# Shaping a minibinder against the ribonuclease P protein

Our target is the protein component of ribonuclease P from Caulobacteraceae, part of the enzyme that trims transfer RNA precursors. The site spans helices, strands and loops, with hydrophobic patches among lysines and arginines.

Here is the target: MTRIERLTSRPQFLAAAKGMSEARGGVVVQRRDRGDGDPLIGVGFTATRKVGGAVIRNRAKRRLREAARLLIPELGRPGSDYVLIARMGTVDRAWPRLLDDVKWALTRLATPRPPRPDAPVGPSASPAP

And here is our 63-residue starting binder: NPRRRRLRRLTEAEQYEIFIEWVDMFYDAFEGAGLEATPEEVEQVREIFDEFVRRVNAAADAQ

The predicted pose of the binder on its target:
Amino acid sequence: MTRIERLTSRPQFLAAAKGMSEARGGVVVQRRDRGDGDPLIGVGFTATRKVGGAVIRNRAKRRLREAARLLIPELGRPGSDYVLIARMGTVDRAWPRLLDDVKWALTRLATPRPPRPDAPVGPSASPAP
Amino acid sequence: NPRRRRLRRLTEAEQYEIFIEWVDMFYDAFEGAGLEATPEEVEQVREIFDEFVRRVNAAADAQ
């Protein structure tokens, strides 16, 4: 079973912000491969300032922490750090919906995205028939 | 004073806090339009934010 530990420092959060991201409903999730050979999964929680004061932000973060506790063991990539960011609607979103949001975002971040289709060069490209 | 400018360099904490607000605003706008942002579009937000930071810091250094 892969170890899961809490991110606690600003440099860890800043590094994750430079990685991949996905958003759904009540959450933005950022993921970064650490590239350090350690399979540990790091998980951090924060909130945008527009979410509100400290009480509301902490409540929203607590809801995301519980969702991550349930979902990261299955959906987290070994060797990655994740940051879950609370949004304006996080605190009021119905629990099943919020859980689905986190699951959706983690699933998207676990799957390599297909390369973009090769696009024609130049403005003369014809639209599909 | 709403017109007062910040004339000092952005700290890493400030950069982080501003960046996650930009990302959230970006996703919120796409969602409001019924669209899904692509990974390339999200990377463009990061590129623009990095330029914003460079310009703020340059202005601060000029003071």

The binder lays its first helix across the site, while its second touches the edge. Every structure and binding effect here comes from computation rather than experiment. Substitutions are always in the binder, and we compare each mutant with the reference, the best design so far.

## The first helix and the turn beyond

The Tyr16→Phe/Glu17→Trp/Ala37→Glu/Pro39→Glu mutant is predicted to bind far less tightly than the reference. In the reference, Tyr16 rests against the target's Phe13, Leu14, Ala17 and Thr46, and Pro39 against its Arg113. The mutant cannot be placed reliably, so we cannot say which change hurts.

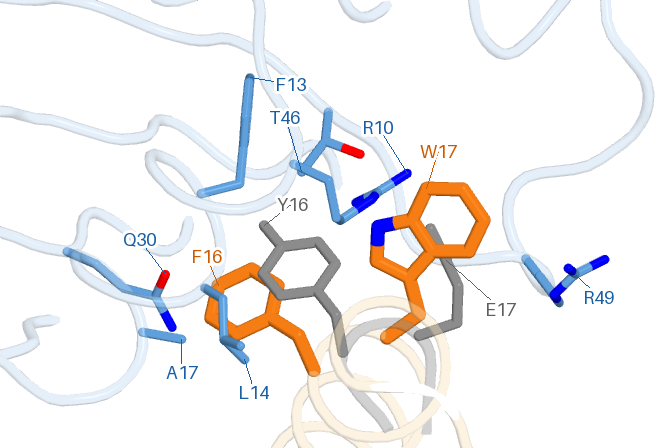
Tyr16→Phe/Glu17→Trp laid onto the earlier pose near target Phe13, Leu14 and Arg49, with old side chains gray, new ones orange and target residues blue. These views use one predicted model apiece and draw its polar contacts as dashes; only those that persist from model to model count as bonds in the text.

If we apply Glu17→Gln/Phe19→Lys/Val23→Ala/Pro39→Ala, predicted binding drops sharply, again without a trustworthy pose. Phe19 normally covers the target's Ala17. Putting a charge there while shrinking Val23 plausibly weakens the helix's hydrophobic face.

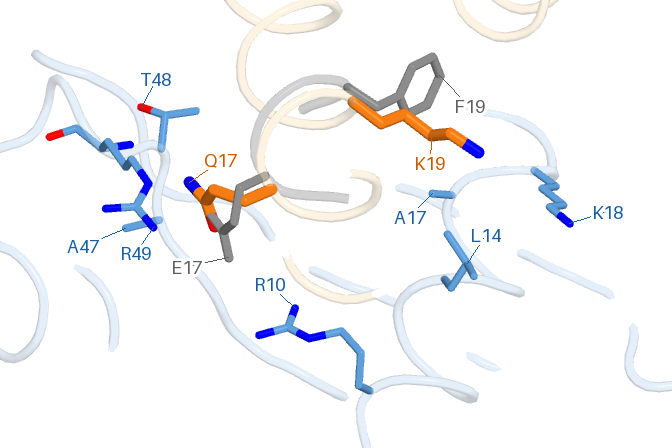
Glu17→Gln/Phe19→Lys overlaid on the earlier pose, near target Ala17 and Arg49.

Bearing Ile20→Thr/Asp28→Lys/Glu36→Asn/Pro39→Leu, the binder is expected to bind much more weakly. Ile20 nestles against the target's Thr48 and Ile85, and Asp28 lies near its Arg87. A smaller, polar threonine and a positive lysine could both be unwelcome, though the new pose is too uncertain to tell.

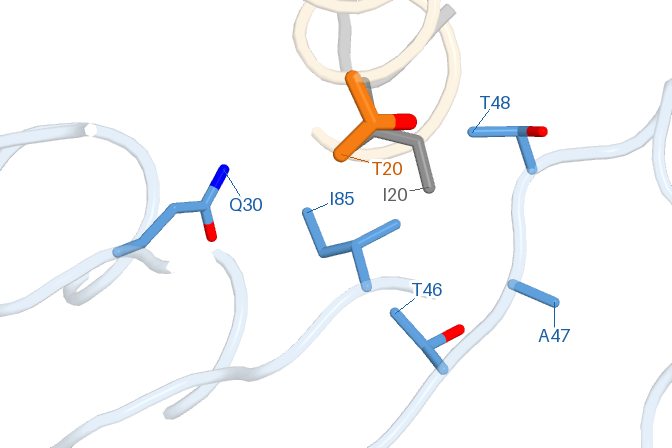
Ile20→Thr beside target Thr48 and Ile85.

The Ile20→Val/Glu36→Trp mutant is also predicted to bind far less tightly, and its position is unresolved. Valine shortens the side chain facing target Ile85. Tryptophan puts a bulky ring in the loop, where Glu36 forms a salt bridge with target Arg108. Either could be responsible.

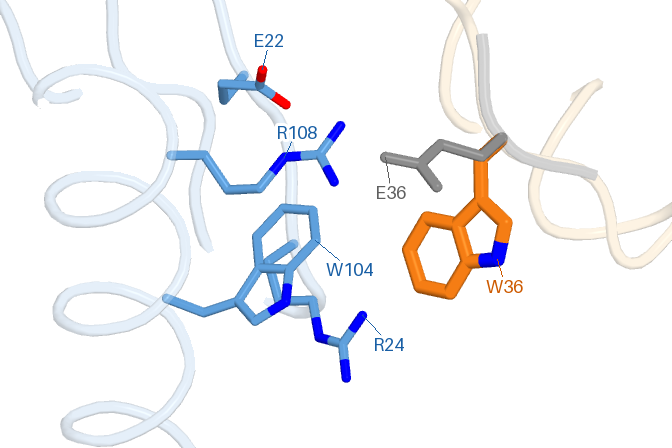
Glu36→Trp overlaid on the earlier pose, near target Glu22 and Arg108.

## Along the target's strands

With Arg5→Gly/Val23→Leu/Asp28→Ser/Val45→Met, predicted binding goes up, and this becomes our reference. Val23 only grazed the target's Val28, but the longer leucine settles against it. Ser28 hydrogen-bonds to target Arg87, which the aspartate scarcely reached. Positions 5 and 45 make no lasting target contact, so a closer fit at 23 and 28 is an appealing explanation, though neither is isolated.

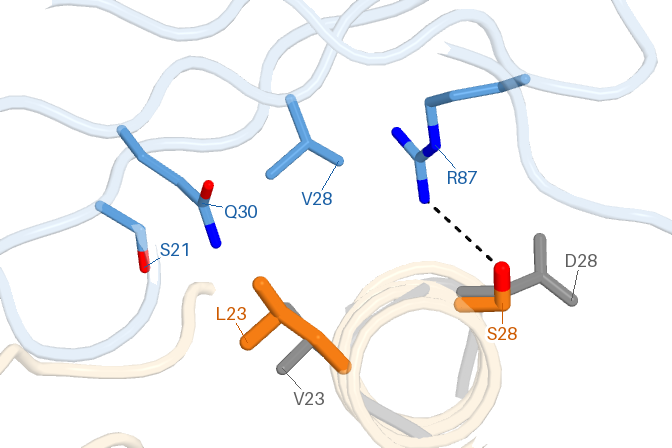
Val23→Leu/Asp28→Ser with target Val28 and Arg87.

Carrying Glu12→Lys/Glu17→Leu/Glu21→Asp/Pro39→Ala, the binder is expected to bind much less strongly, with no dependable pose. Glu12 lies against target Leu14, and Glu21 reaches along target Thr48 to the backbone of Arg49. Aspartate may be too short for that job, and losing acidic residues probably suits this basic surface poorly.

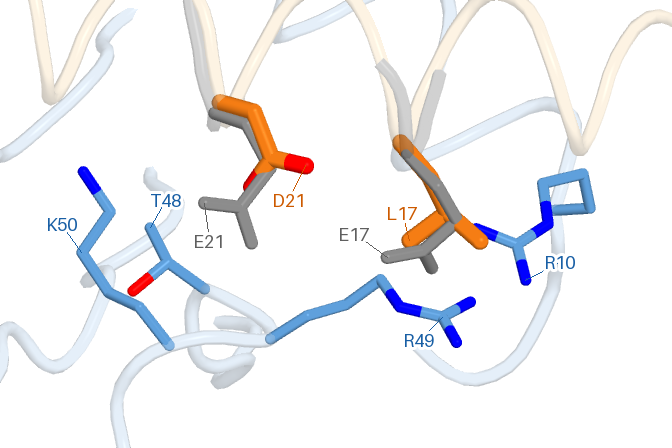
Glu21→Asp/Glu17→Leu overlaid on the earlier pose, near target Arg10, Arg49 and Lys50.

The Pro2→Leu/Phe26→Leu/Ser28→Ala/Glu41→Asp mutant is predicted to bind more tightly, and we carry it forward. Ala28 gives up the hydrogen bond to target Arg87, so that bond appears dispensable. The other positions stay clear of the target. The contacts do not explain this gain.

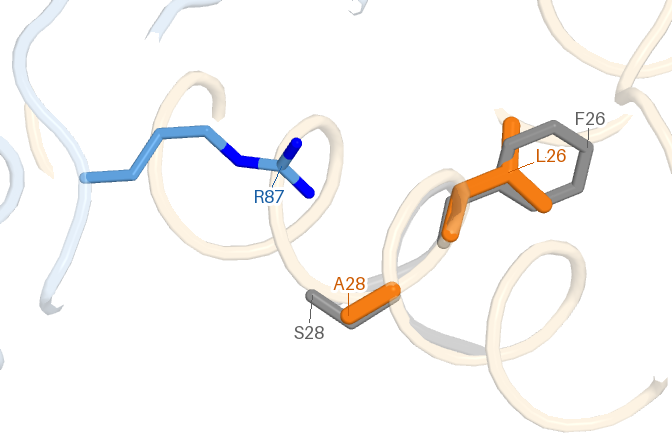
Ser28→Ala/Phe26→Leu with target Arg87.

## The charged rim

If we introduce Glu17→Asp/Glu31→Asp/Glu36→Ala/Arg46→Glu, computed binding falls steeply and the pose becomes uncertain. Glu31 pairs with target Arg87, which a shorter acid might miss. Arg46, on the second helix, donates a hydrogen bond to the backbone of target Ala17 and leans on Lys18. Glutamate cannot act as that donor.

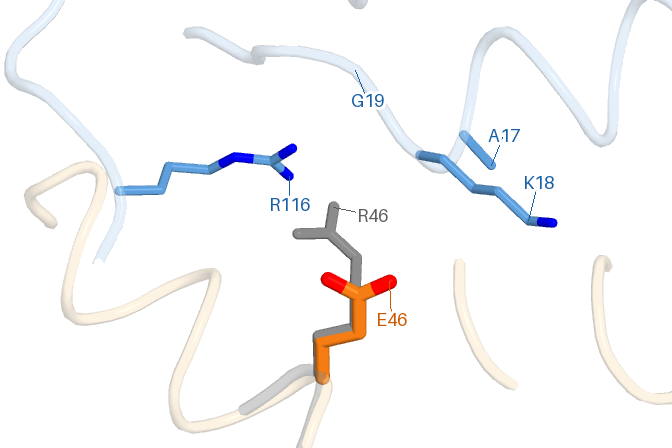
Arg46→Glu overlaid on the earlier pose, near target Ala17, Lys18 and Gly19.

Bearing Ala13→Asp/Glu36→Asn, the binder is predicted to bind more strongly, giving us a new reference. Asp13 forms a salt bridge with the target's Arg10, which alanine only brushed. The binder's Tyr16 and Glu17 now engage that arginine too. Asn36 surrenders the bridge to target Arg108, but also removes a negative charge from beside target Glu22. Both changes may contribute.

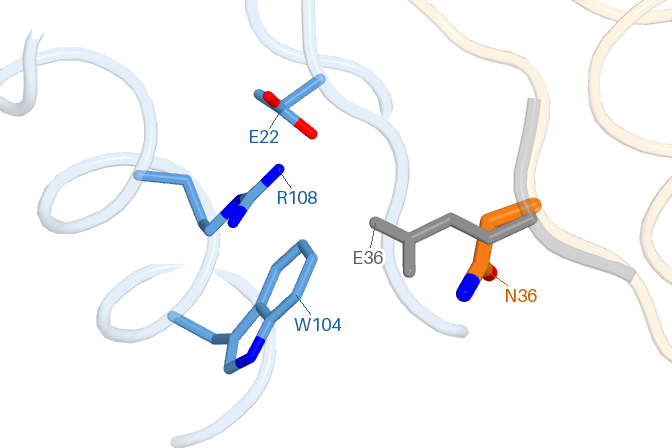
Glu36→Asn near target Glu22 and Arg108.

## The middle of the first helix

The Asp13→Ala/Leu23→Val/Asn36→Glu/Met45→Val mutant is predicted to bind far less tightly. These substitutions restore starting residues. The bridge from position 13 to target Arg10 disappears, valine loses leucine's contact with target Val28 and Gln30, and Glu36 again sits between attraction and repulsion. The binder's Glu21 also loosens its hold on target Thr48, Arg49 and Lys50, suggesting that the effects spread along the helix.

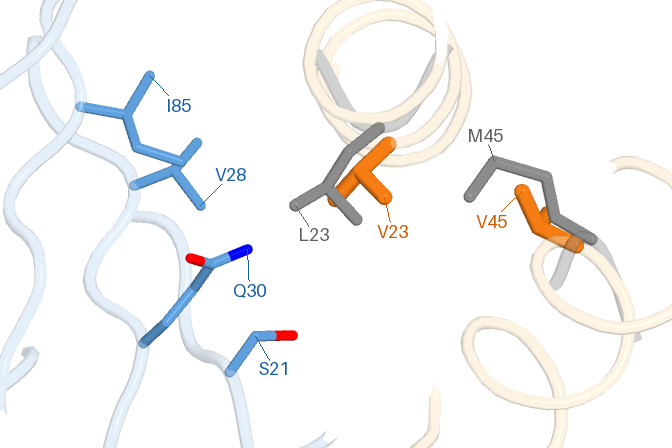
Leu23→Val/Met45→Val with target Val28, Gln30 and Ile85.

Apply Phe19→Trp/Ile20→Val/Leu23→Met/Glu31→Gln, and predicted binding drops a long way. Val20 and Met23 keep their predecessors' partners, while Trp19 trades packing on target Ala17 for a hydrogen bond to its backbone. Gln31 reduces the salt bridge with target Arg87 to a hydrogen bond, and the unchanged Glu21 lets go of target Lys50. Conservative swaps can apparently add up to a poor fit.

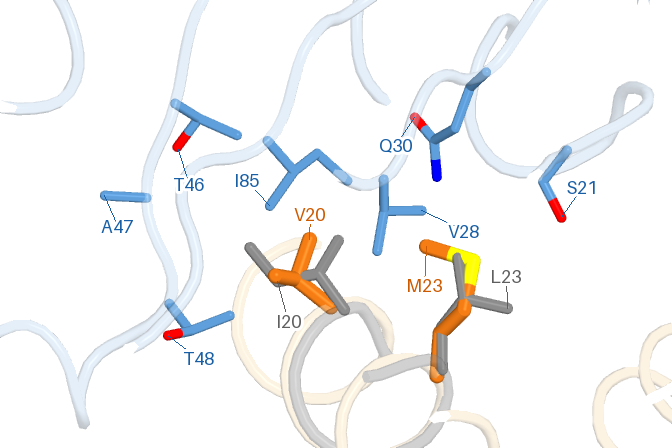
Leu23→Met/Ile20→Val with target Val28, Gln30, Thr48 and Ile85.

With Phe19→Asn/Leu23→Gln/Glu40→Gly/Arg46→Phe, the binder is expected to bind much more weakly and has no clear placement. Polar amides replace the hydrophobic groups facing target Ala17 and Val28. Meanwhile, phenylalanine cannot supply Arg46's hydrogen bonds to the backbone of target Ala17 and Gly19. Both kinds of mismatch could matter.

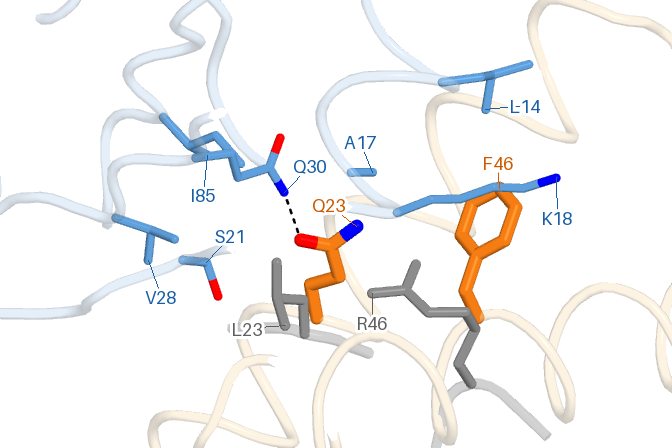
Arg46→Phe/Leu23→Gln near target Ala17, Lys18, Val28 and Gln30.

## Facing the target's arginines and lysines

The Asp13→Asn/Glu17→Leu/Leu23→Ala/Glu31→Lys mutant is predicted to bind far less tightly. It removes the acids paired with target Arg10, shortens the side chain on target Val28, and puts a positive charge where Glu31 met target Arg87. Lost charge pairing is a reasonable suspect, but there is no reliable pose to check.

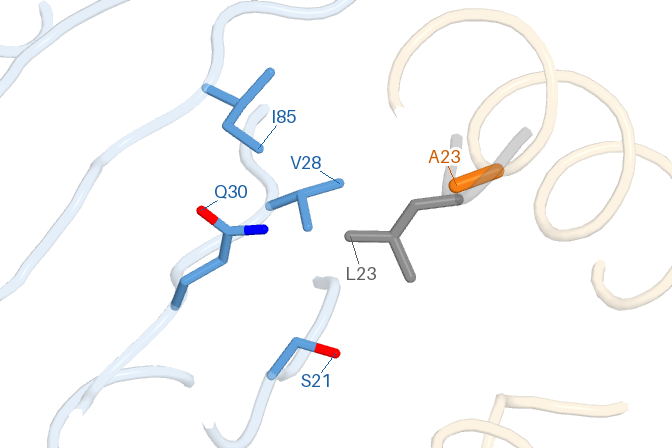
Leu23→Ala overlaid on the earlier pose, near target Val28 and Gln30.

If we make Glu17→Leu/Asp24→Glu/Pro39→Phe/Glu40→Val, computed binding goes down markedly. Leu17 cannot form a salt bridge with target Arg10, and Phe39 loses proline's contact with target Arg113. Asp24 bridged the target's Lys50 and Arg87; the longer glutamate touches both but keeps only the bridge to Arg87. The binder's Glu21 loses Lys50 as well, so side-chain length may matter alongside charge.

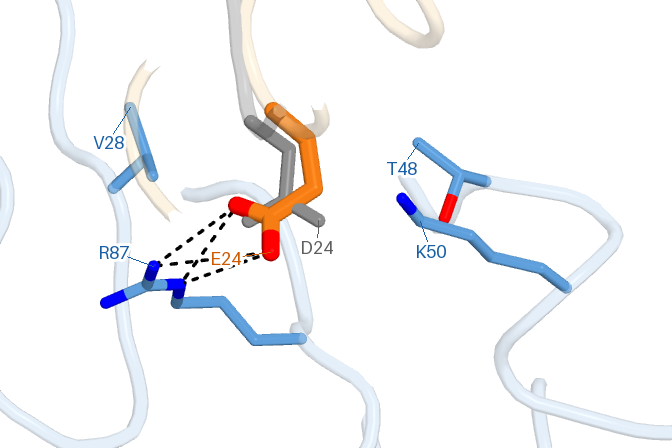
Asp24→Glu with target Thr48, Lys50 and Arg87.

## The aromatic residues and their neighbors

Bearing Glu17→Lys/Glu21→Lys/Tyr27→Phe/Arg46→Asn, the binder is predicted to bind far less strongly, with its pose in doubt. Lysines replace the acids facing target Arg10 and Lys50, inviting repulsion. Phe27 lacks the hydroxyl for bonding to target Ser21, and Asn46 may fall short of the target's backbone.

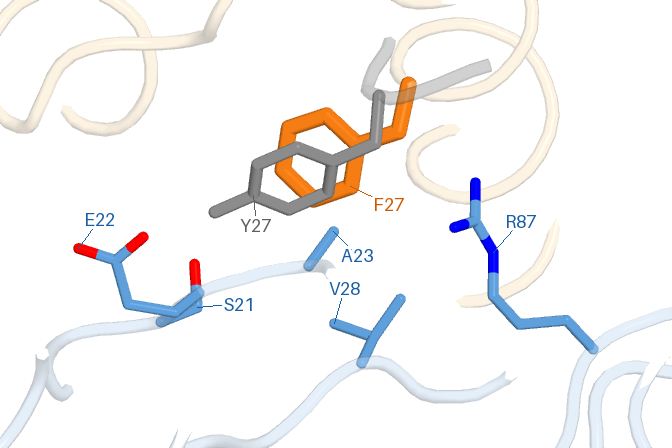
Tyr27→Phe overlaid on the earlier pose, near target Ser21, Glu22, Ala23 and Val28.

The Tyr16→Arg/Glu17→Met/Glu21→Asp/Glu31→Lys mutant is expected to bind much less tightly, and it too finds no convincing placement. Arginine replaces the ring lying against target Arg10, Phe13, Leu14 and Ala17. With acids also removed, shortened or reversed, both packing and charge pairing probably suffer.

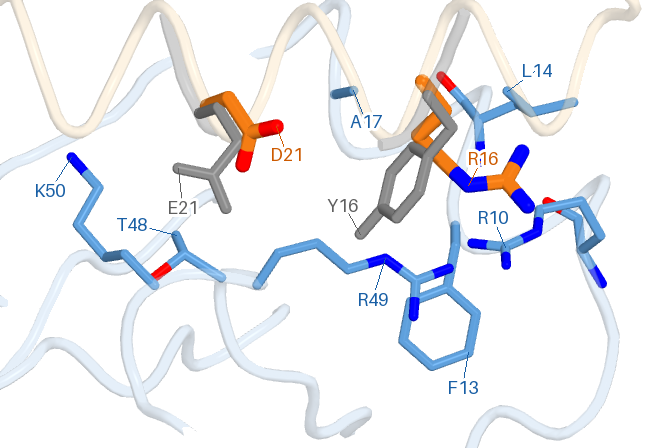
Tyr16→Arg/Glu21→Asp overlaid on the earlier pose, near target Arg10, Phe13, Leu14 and Lys50.

If we apply Asp13→Ala/Tyr27→Phe, predicted binding goes down, though less drastically. Phe27 keeps the ring's contacts with target Ser21, Glu22, Ala23 and Val28, and Leu23 now meets Ser21 too. But the hydrogen bonding to Ser21 is gone, as is Asp13's bridge to target Arg10. We can infer that at least one of these polar interactions is useful.

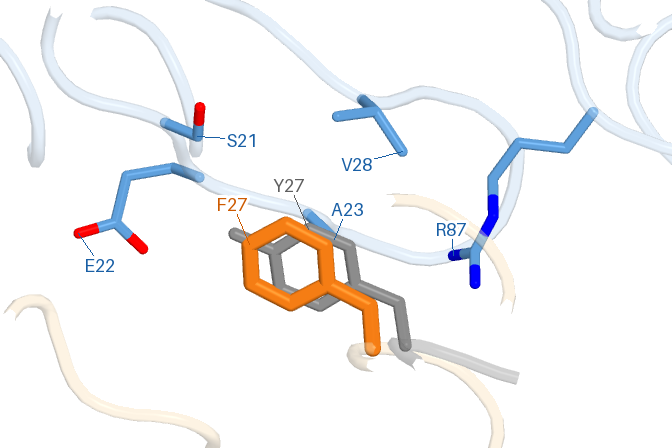
Tyr27→Phe with target Ser21, Glu22, Ala23 and Val28.

## The whole interface

The best design is the reference that gained Ala13→Asp/Glu36→Asn. It also carries Pro2→Leu, Arg5→Gly, Val23→Leu, Phe26→Leu, Asp28→Ala, Glu41→Asp and Val45→Met. It is predicted to bind far better than the starting design, and its modelled interface is confident.

Here is its sequence: NLRRGRLRRLTEDEQYEIFIEWLDMLYAAFEGAGLNATPEDVEQMREIFDEFVRRVNAAADAQ

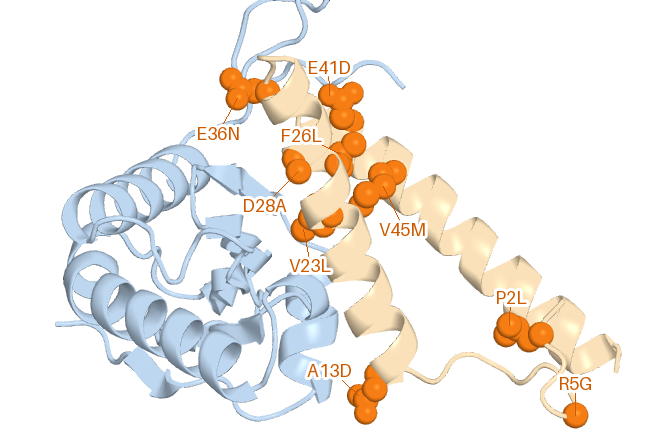
The final complex, with the target pale blue, the binder pale orange and side chains that differ from the start as orange spheres.

So what does this target want? Substitutions always came in groups, so our preferences at single positions are inferences.

The predictions favor a helix with a well-fitted hydrophobic face: Tyr16 on target Phe13 and Leu14, Phe19 on target Ala17, Ile20 on target Thr48 and Ile85, and Leu23 on target Val28 and Gln30. Tyr27 adds a ring and a hydroxyl for target Ser21.

Around that face, they favor acids of suitable reach: Asp13 and Glu17 for target Arg10, Glu21 and Asp24 for target Lys50, and Asp24 and Glu31 for target Arg87. On the second helix, the favored designs keep Pro39 against target Arg113 and Arg46 bonded to the target's backbone. Alanine serves at binder position 28, and neutral asparagine at 36, where glutamate sat close to target Glu22.

The predictions argue against shrinking the hydrophobic side chains or making them polar, replacing the paired acids with neutral or positive residues, and treating aspartate and glutamate as interchangeable at the interface.